Student: The site on this tRNA-binding domain-containing protein from Actinomycetota is mostly strands and loops, with nonpolar side chains lying among acidic and basic ones. How can a nanobody cover the greasy parts without stranding a charge?

Target: MGVQESPGRLPDVAPADFARLDLRVGRIVEVRDFPTARRPAWRLTIDFGPTIGALTTSAQVTNYPRAELLGRLAIAAINLGVRQIGPVRSECLVLGAVDPDGVVTLLEVPEGTAIGLRIA

Starting nanobody: QVQLQESGGGLVQPGGSLRLSCTASESISSFYAMGWYRQISGKERELVARIYSGGSLTDYSDSVKGRFTITRDNTKNTVYLQMNSLKRGDTAVYYCNAKRFRDGETEEIWGQGTQVTVSS

Here is the predicted structure of the unmutated complex.
């Protein structure tokens, strides 16, 4: 059997635990090919403003063409540590809704939302 | 207009070292990436090393990994390329590059280039 369909509620966490996650608005400023990825993915550079700077990551969002991603505001976790994924280091995690087939719908904020703002 | 001024090129014997500097005429914190490209005579300009403004991530071409190190000093508005164990094949004009995303477009700025010659 391949697919597990158990959409049950995760156990409770304390509100303070959520507050420790550093989630920010950033702008995707570069989209590069990732031809060596085991699953289709883009390499993204996301600018979180002058205090944080630009971080890089890989994301399985090739359902979005490059042109739709470039310049787009995104929401990402920036304090999960650096993760090595093959030859690529991921410094942040872009957030989206994931359907049962693994297809990602990116979270959005309205255009004009300032980069670097925290999500609470 | 932002200007990038390179220095540190010159003539060096195989196995030697050079340190290139690239100083920007304004704060480098506005650039999401800075780096070095080179043009070997008769070839296309190629990436050597790149550093992102979030601090720790660097990209290196395979031909220079382990020998070259890129660093960034925001207080001096300068990016450095330390080139060790130089080979004749490293002979090229080295160009500083800086990128920022403004008004929906990628702005890319190039230095004038500095010659590095590796010869016995």

Tutor: Take the substitutions in turn, comparing each mutant with the running best. Nothing here is measured; every structure and outcome comes from computation. Numbering is sequential along each chain, not an antibody scheme.

Student: Binder Gly54 in CDR2 makes a backbone hydrogen bond with target Ala54, and Phe101 in CDR3 rests on target Arg27, Val29, Leu70 and Gly71. How would G54L with F101Y change the interaction?

Tutor: It is predicted to weaken it greatly, and no reliable pose emerges. Leucine may crowd the close backbone approach, or tyrosine's hydroxyl may suit that patch poorly.

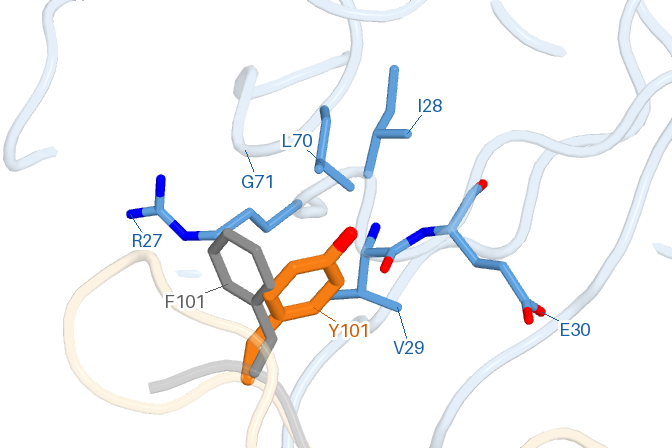
F101Y near target Arg27, Val29, Leu70 and Gly71, with the old side chain gray, the new one orange and target residues blue. Only one of the repeated predictions is pictured each time, with dashes for its possible hydrogen bonds; the description keeps to bonds found in a majority of the models.

Student: Asp59 in CDR2 forms a salt bridge with target Arg32. Which direction does binding move with D59Y?

Tutor: Sharply downward in the prediction, leaving the pose uncertain. The lost charge could matter, but so could fitting a large ring where a short side chain sits.

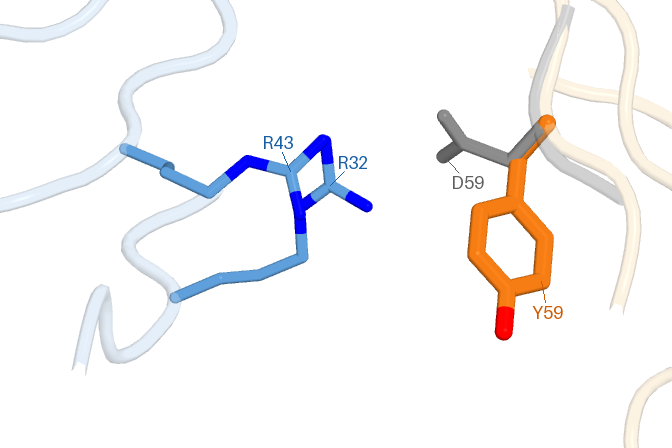
D59Y near target Arg32 and Arg43.

Student: Suppose G54P joins D59Y, altering both the backbone partner of target Ala54 and the partner of target Arg32. That would impair recognition. True?

Tutor: True, predicted recognition is badly impaired, with no settled pose. Proline restricts the backbone and lacks an amide hydrogen, but D59Y is damaging alone, so proline's share is unknown.

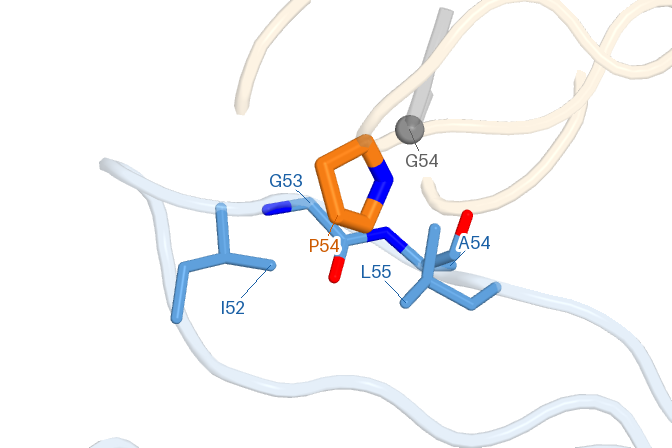
G54P near target Gly53, Ala54 and Leu55.

Student: Tyr32 in CDR1 lies against target Val29, Glu30 and Thr45, while Ser53 in CDR2 hydrogen-bonds to the backbone of target Ala54. Summarise the consequence of Y32M with S53Y.

Tutor: Much reduced binding is predicted, without a dependable pose. One substitution trades a flat ring for a flexible chain, and the other replaces a small hydrogen-bonding group with a bulky one. Either could be responsible.

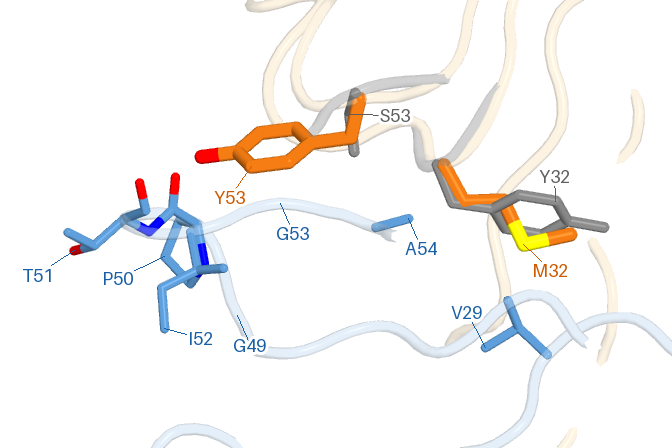
Y32M and S53Y near target Val29, Pro50 and Ala54.

Student: At those same two contacts, does Y32F with S53I disrupt the association?

Tutor: Yes, the modelled association is severely disrupted, and the binder's placement is unclear. The ring survives, but both hydroxyls go. Isoleucine's side chain cannot hydrogen-bond as serine's does, though the pair doesn't isolate that loss.

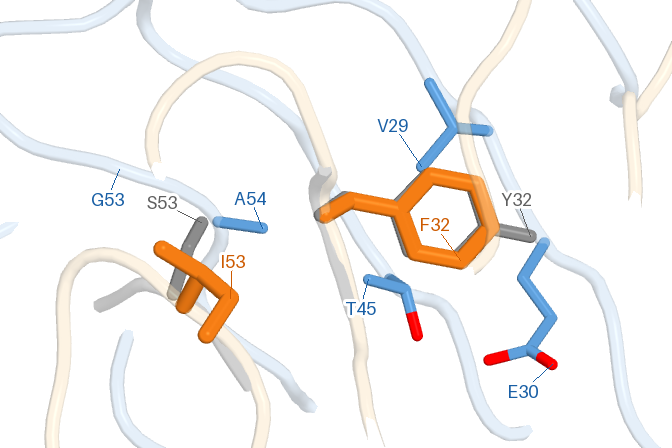
Y32F and S53I near target Val29, Glu30, Thr45 and Ala54.

Student: Binder Tyr32 and Phe101 both touch target Val29. How would Y32M with F101L change the interaction?

Tutor: It would be expected to weaken it greatly, and no trustworthy pose appears. Both replacements are hydrophobic, which suggests that greasiness cannot stand in for ring shape at one or both positions.

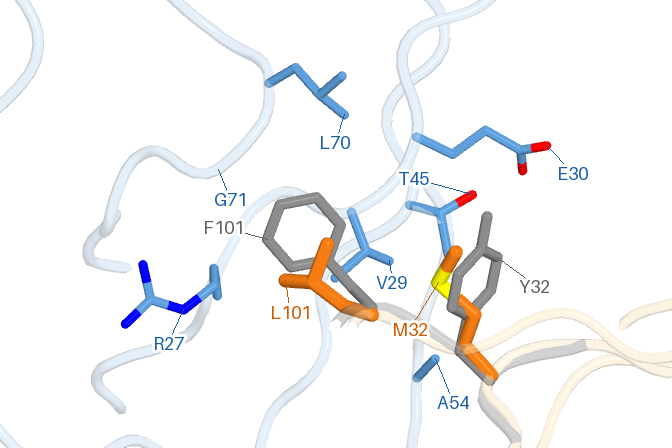
Y32M and F101L near target Arg27, Val29, Thr45 and Leu70.

Student: In CDR2, Leu57 contacts target Thr56, Arg89 and Glu91, and Thr58 just grazes target Arg89. Which way does binding move with L57K and T58W?

Tutor: Downward in the prediction, plainly though less steeply. The lysine ends up near target Arg43, and the tryptophan finds no consistent contact. Exchanging nonpolar packing for repulsion between positive charges is a plausible cause.

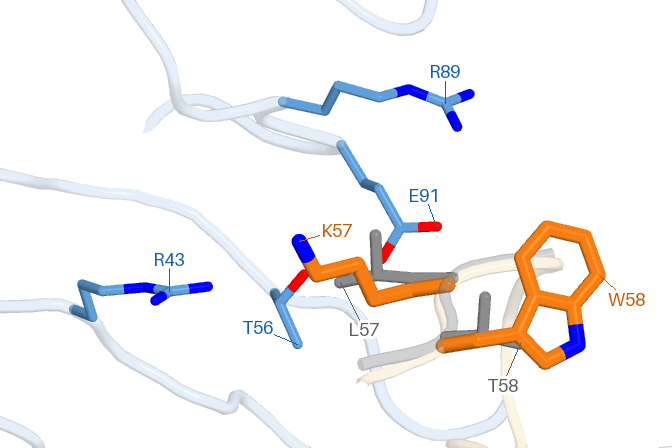
L57K and T58W near target Arg43, Thr56, Arg89 and Glu91.

Student: S53Y alone replaces the serine bonded to target Ala54's backbone. I propose that it impairs recognition. True?

Tutor: True, the predicted impairment is large, and the pose is unresolved. This substitution is enough by itself, probably because a ring cannot fit where serine reaches the target's backbone.

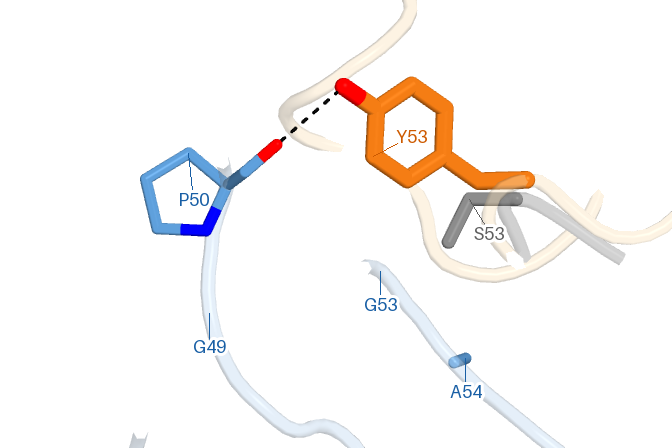
S53Y near target Gly49, Pro50, Gly53 and Ala54.

Student: Summarise the effect of S53I with L57V, changing that serine and the leucine lying on target Thr56, Arg89 and Glu91.

Tutor: Greatly reduced binding is expected, with no credible pose. Both mutants containing S53I fare badly, consistent with a need for small, polar serine, although valine's shorter reach may contribute.

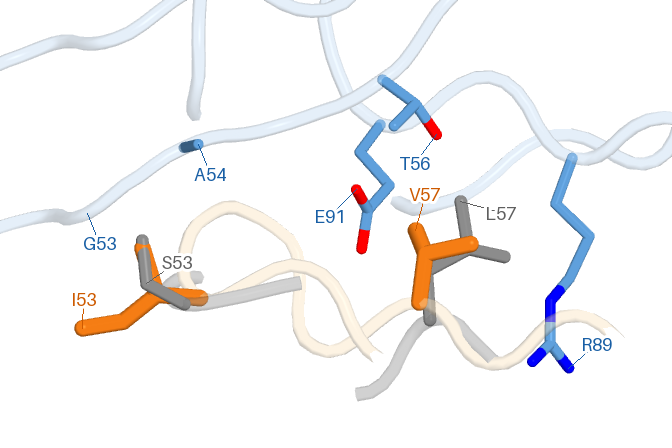
S53I and L57V near target Ala54, Thr56, Arg89 and Glu91.

Student: Y32G removes the side chain covering target Val29, Glu30 and Thr45. Does it disrupt the association?

Tutor: Yes, heavily in the prediction, which yields no firm pose. The ring's packing probably matters, and glycine may also loosen CDR1. The starting design remains the running best.

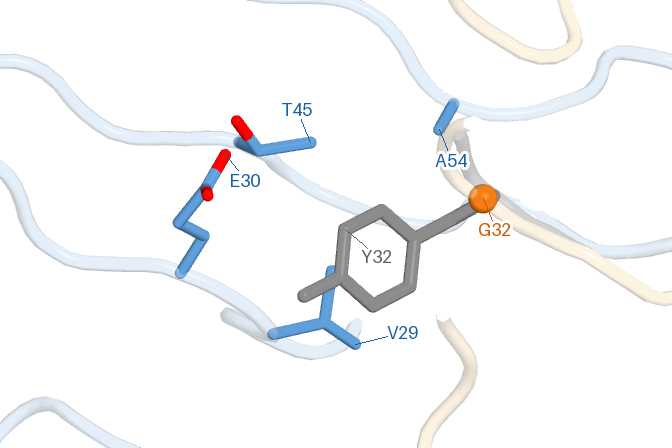
Y32G near target Val29, Glu30 and Thr45.

Student: Ser29 in CDR1 has no lasting target contact, and Lys99 in CDR3 only brushes target Glu30. How would S29N with K99A change the interaction?

Tutor: It is predicted to strengthen it, and this becomes the running best. Binder Asn29 settles against target Pro50, Ala99 makes no stable contact, and the pose shifts. Binder Arg50 gains a salt bridge with target Glu30. Binder Tyr32 leaves target Glu30 and Thr45 for Asp47, while binder Tyr52 moves off target Thr56 and onto Glu30. The benefit may come from this reseating, and neither substitution can take sole credit.

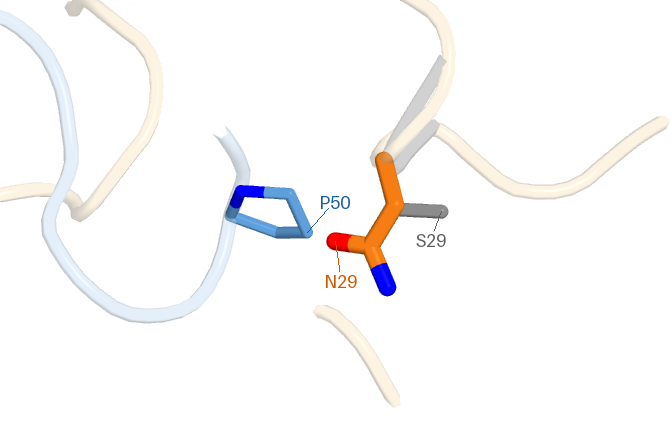
S29N near target Pro50.

Student: Now Tyr52 in CDR2 hydrogen-bonds to target Glu30 and packs against it, Thr45 and Ala54. Binder Gly54 lightly touches target Pro50 and Gly53. Where does binding go with Y52M and G54Q?

Tutor: Far downward by prediction, with no convincing pose. Methionine gives up the ring and its hydrogen bond, while glutamine adds bulk beside a target loop. Their effects can't be separated.

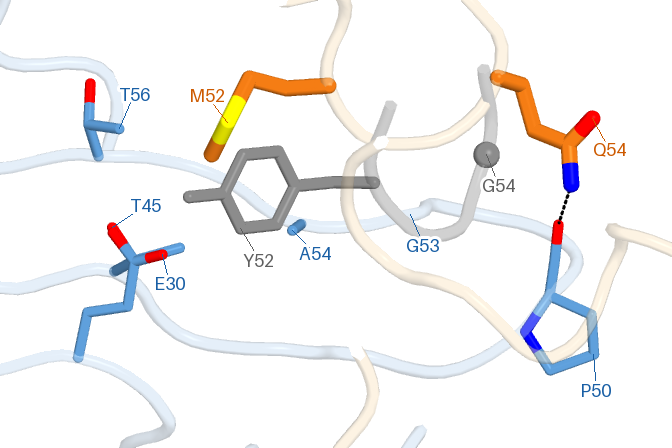
Y52M and G54Q near target Glu30, Thr45, Pro50 and Gly53.

Student: Y52F changes that same tyrosine, and S56R changes a CDR2 serine with no regular target contact. Together they would impair recognition. True?

Tutor: Not true; predicted recognition improves, and both carry forward in the running best. Binder Phe52 keeps the packing on target Thr45 and Ala54, while Arg56 forms a salt bridge with target Glu91. That pairing may drive the gain, though it isn't isolated.

Elsewhere, binder Leu57 loses contact with target Ala54. Target Arg32 loses both its unfavorable closeness to binder Arg50 and its bridge to binder Asp59. That bridge is therefore dispensable here, hinting that bulk contributes to the D59Y result.

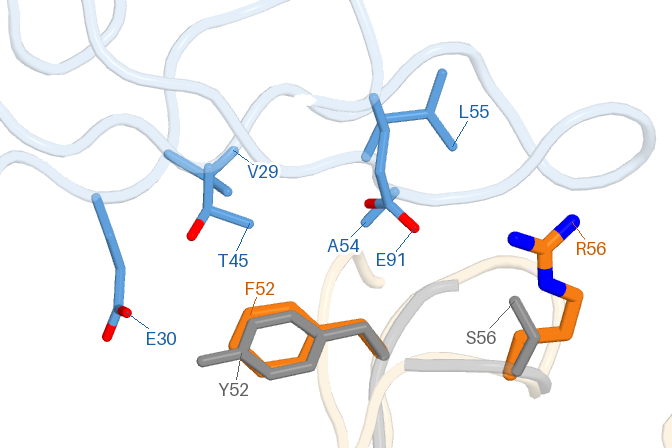
Y52F and S56R near target Glu30, Thr45, Ala54 and Glu91.

Student: Binder Phe52 sits on target Thr45 and Ala54, and Phe101 still covers target Arg27, Val29, Leu70 and Gly71. Summarise the consequence of F52I with F101K.

Tutor: Strongly reduced binding is predicted, and no pose is well supported. Two rings go at once, and lysine would bring positive charge to a largely nonpolar patch beside target Arg27. Either change could explain it.

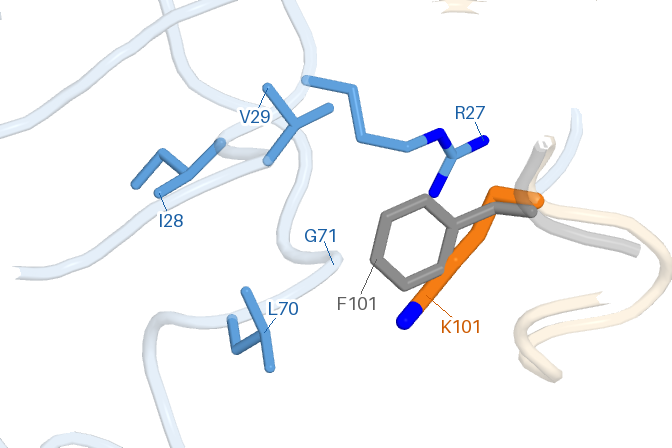
F101K near target Arg27, Val29, Leu70 and Gly71.

Student: Does F52S alone, replacing the ring on target Thr45 and Ala54, disrupt the association?

Tutor: Yes, the computed disruption is large. Serine hydrogen-bonds to target Ala54's backbone, but the pose shifts. Binder Asn29 leaves target Pro50, and binder Tyr32 and Ser53 lose target Asp47. Tyr32 returns to target Glu30 and Thr45, and binder Arg50 again nears target Arg32. The ring seems to brace the favored pose in a way one hydrogen bond cannot.

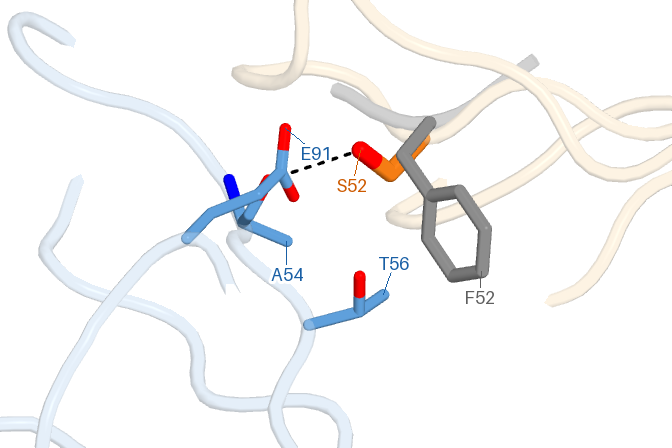
F52S near target Ala54, Thr56 and Glu91.

Student: Binder Gly54 skims target Pro50 and Gly53, and Leu57 rests on target Thr56. How would G54Y with L57Y change the interaction?

Tutor: It would be expected to weaken it greatly, with no clear pose. Two added rings may overcrowd CDR2. Every mutant replacing Gly54 fares badly, but each carries a second substitution.

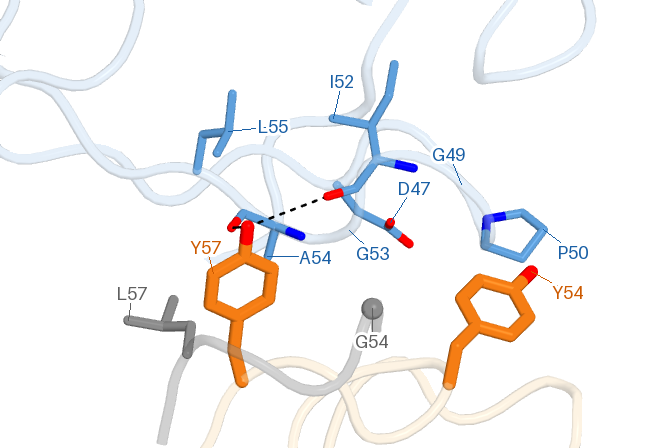
G54Y and L57Y near target Asp47, Pro50, Gly53 and Ala54.

Student: Thr106 in CDR3 makes no persistent contact with the target. Which direction does binding move with T106Q?

Tutor: Upward in the prediction, making this the running best. Glutamine only grazes target Leu70, but binder Gly104 gains a backbone hydrogen bond to target Glu111. The benefit may be indirect, through the way CDR3 sits.

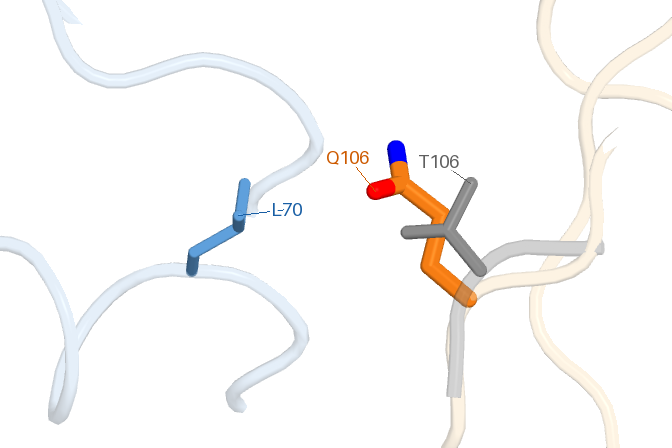
T106Q near target Leu70.

Student: Binder Tyr32 now lies on target Val29 and Asp47. Y32R would impair recognition. True?

Tutor: True, and the predicted loss is large. Yet arginine packs on target Val29, hydrogen-bonds to its backbone and forms a salt bridge with target Glu30, which binder Phe52 now touches too. These contacts don't explain the drop. Perhaps a flexible, charged chain cannot replace the ring's fit.

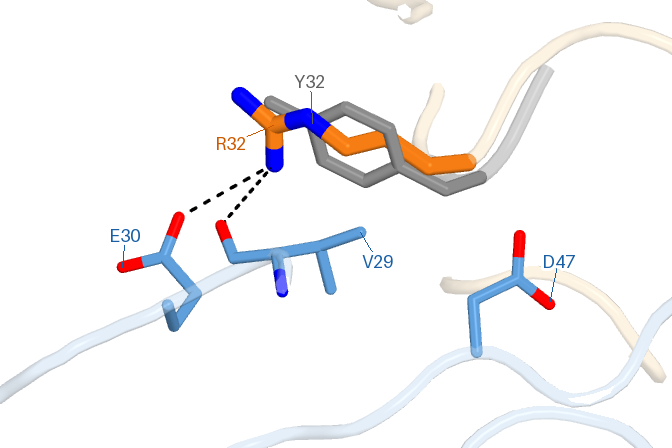
Y32R near target Val29, Glu30 and Asp47.

Student: Which design is best overall?

Tutor: The one carrying S29N, K99A, Y52F, S56R and T106Q. Its predicted binding is far better than the start's, and its interface is modelled with confidence.

Final nanobody: QVQLQESGGGLVQPGGSLRLSCTASESINSFYAMGWYRQISGKERELVARIFSGGRLTDYSDSVKGRFTITRDNTKNTVYLQMNSLKRGDTAVYYCNAARFRDGEQEEIWGQGTQVTVSS

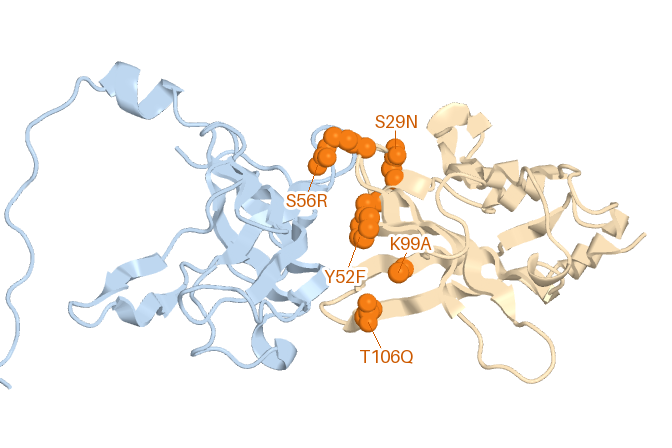
The final complex, with the target pale blue, the binder pale orange and side chains that differ from the start as orange spheres.

Student: So what does this target want from a binder?

Tutor: The predictions favor aromatic rings at three binder positions: Tyr32 on target Val29 and Asp47, Phe52 on target Thr45 and Ala54, and Phe101 on the patch around target Val29 and Leu70. The case for Phe101 rests only on paired substitutions.

They favor a compact CDR2 turn, with Gly54 left bare and Ser53 hydrogen-bonding to target Asp47 and the backbones of Gly49 and Ala54. Nearby, binder Leu57 covers target Thr56, and binder Arg50 and Arg56 pair with target Glu30 and Glu91. At the edges, binder Asn29 meets target Pro50, and Gln106 appears to help CDR3 reach target Glu111. Some like charges remain close, with binder Arg56 near target Arg89 and binder Asp59 near target Glu30.

Avoid bulk at binder positions 53 and 59, and probably 54, and be wary of positive charge at 57. Above all, the predictions favor keeping the rings at 32 and 52, even when a replacement offers a new hydrogen bond or salt bridge.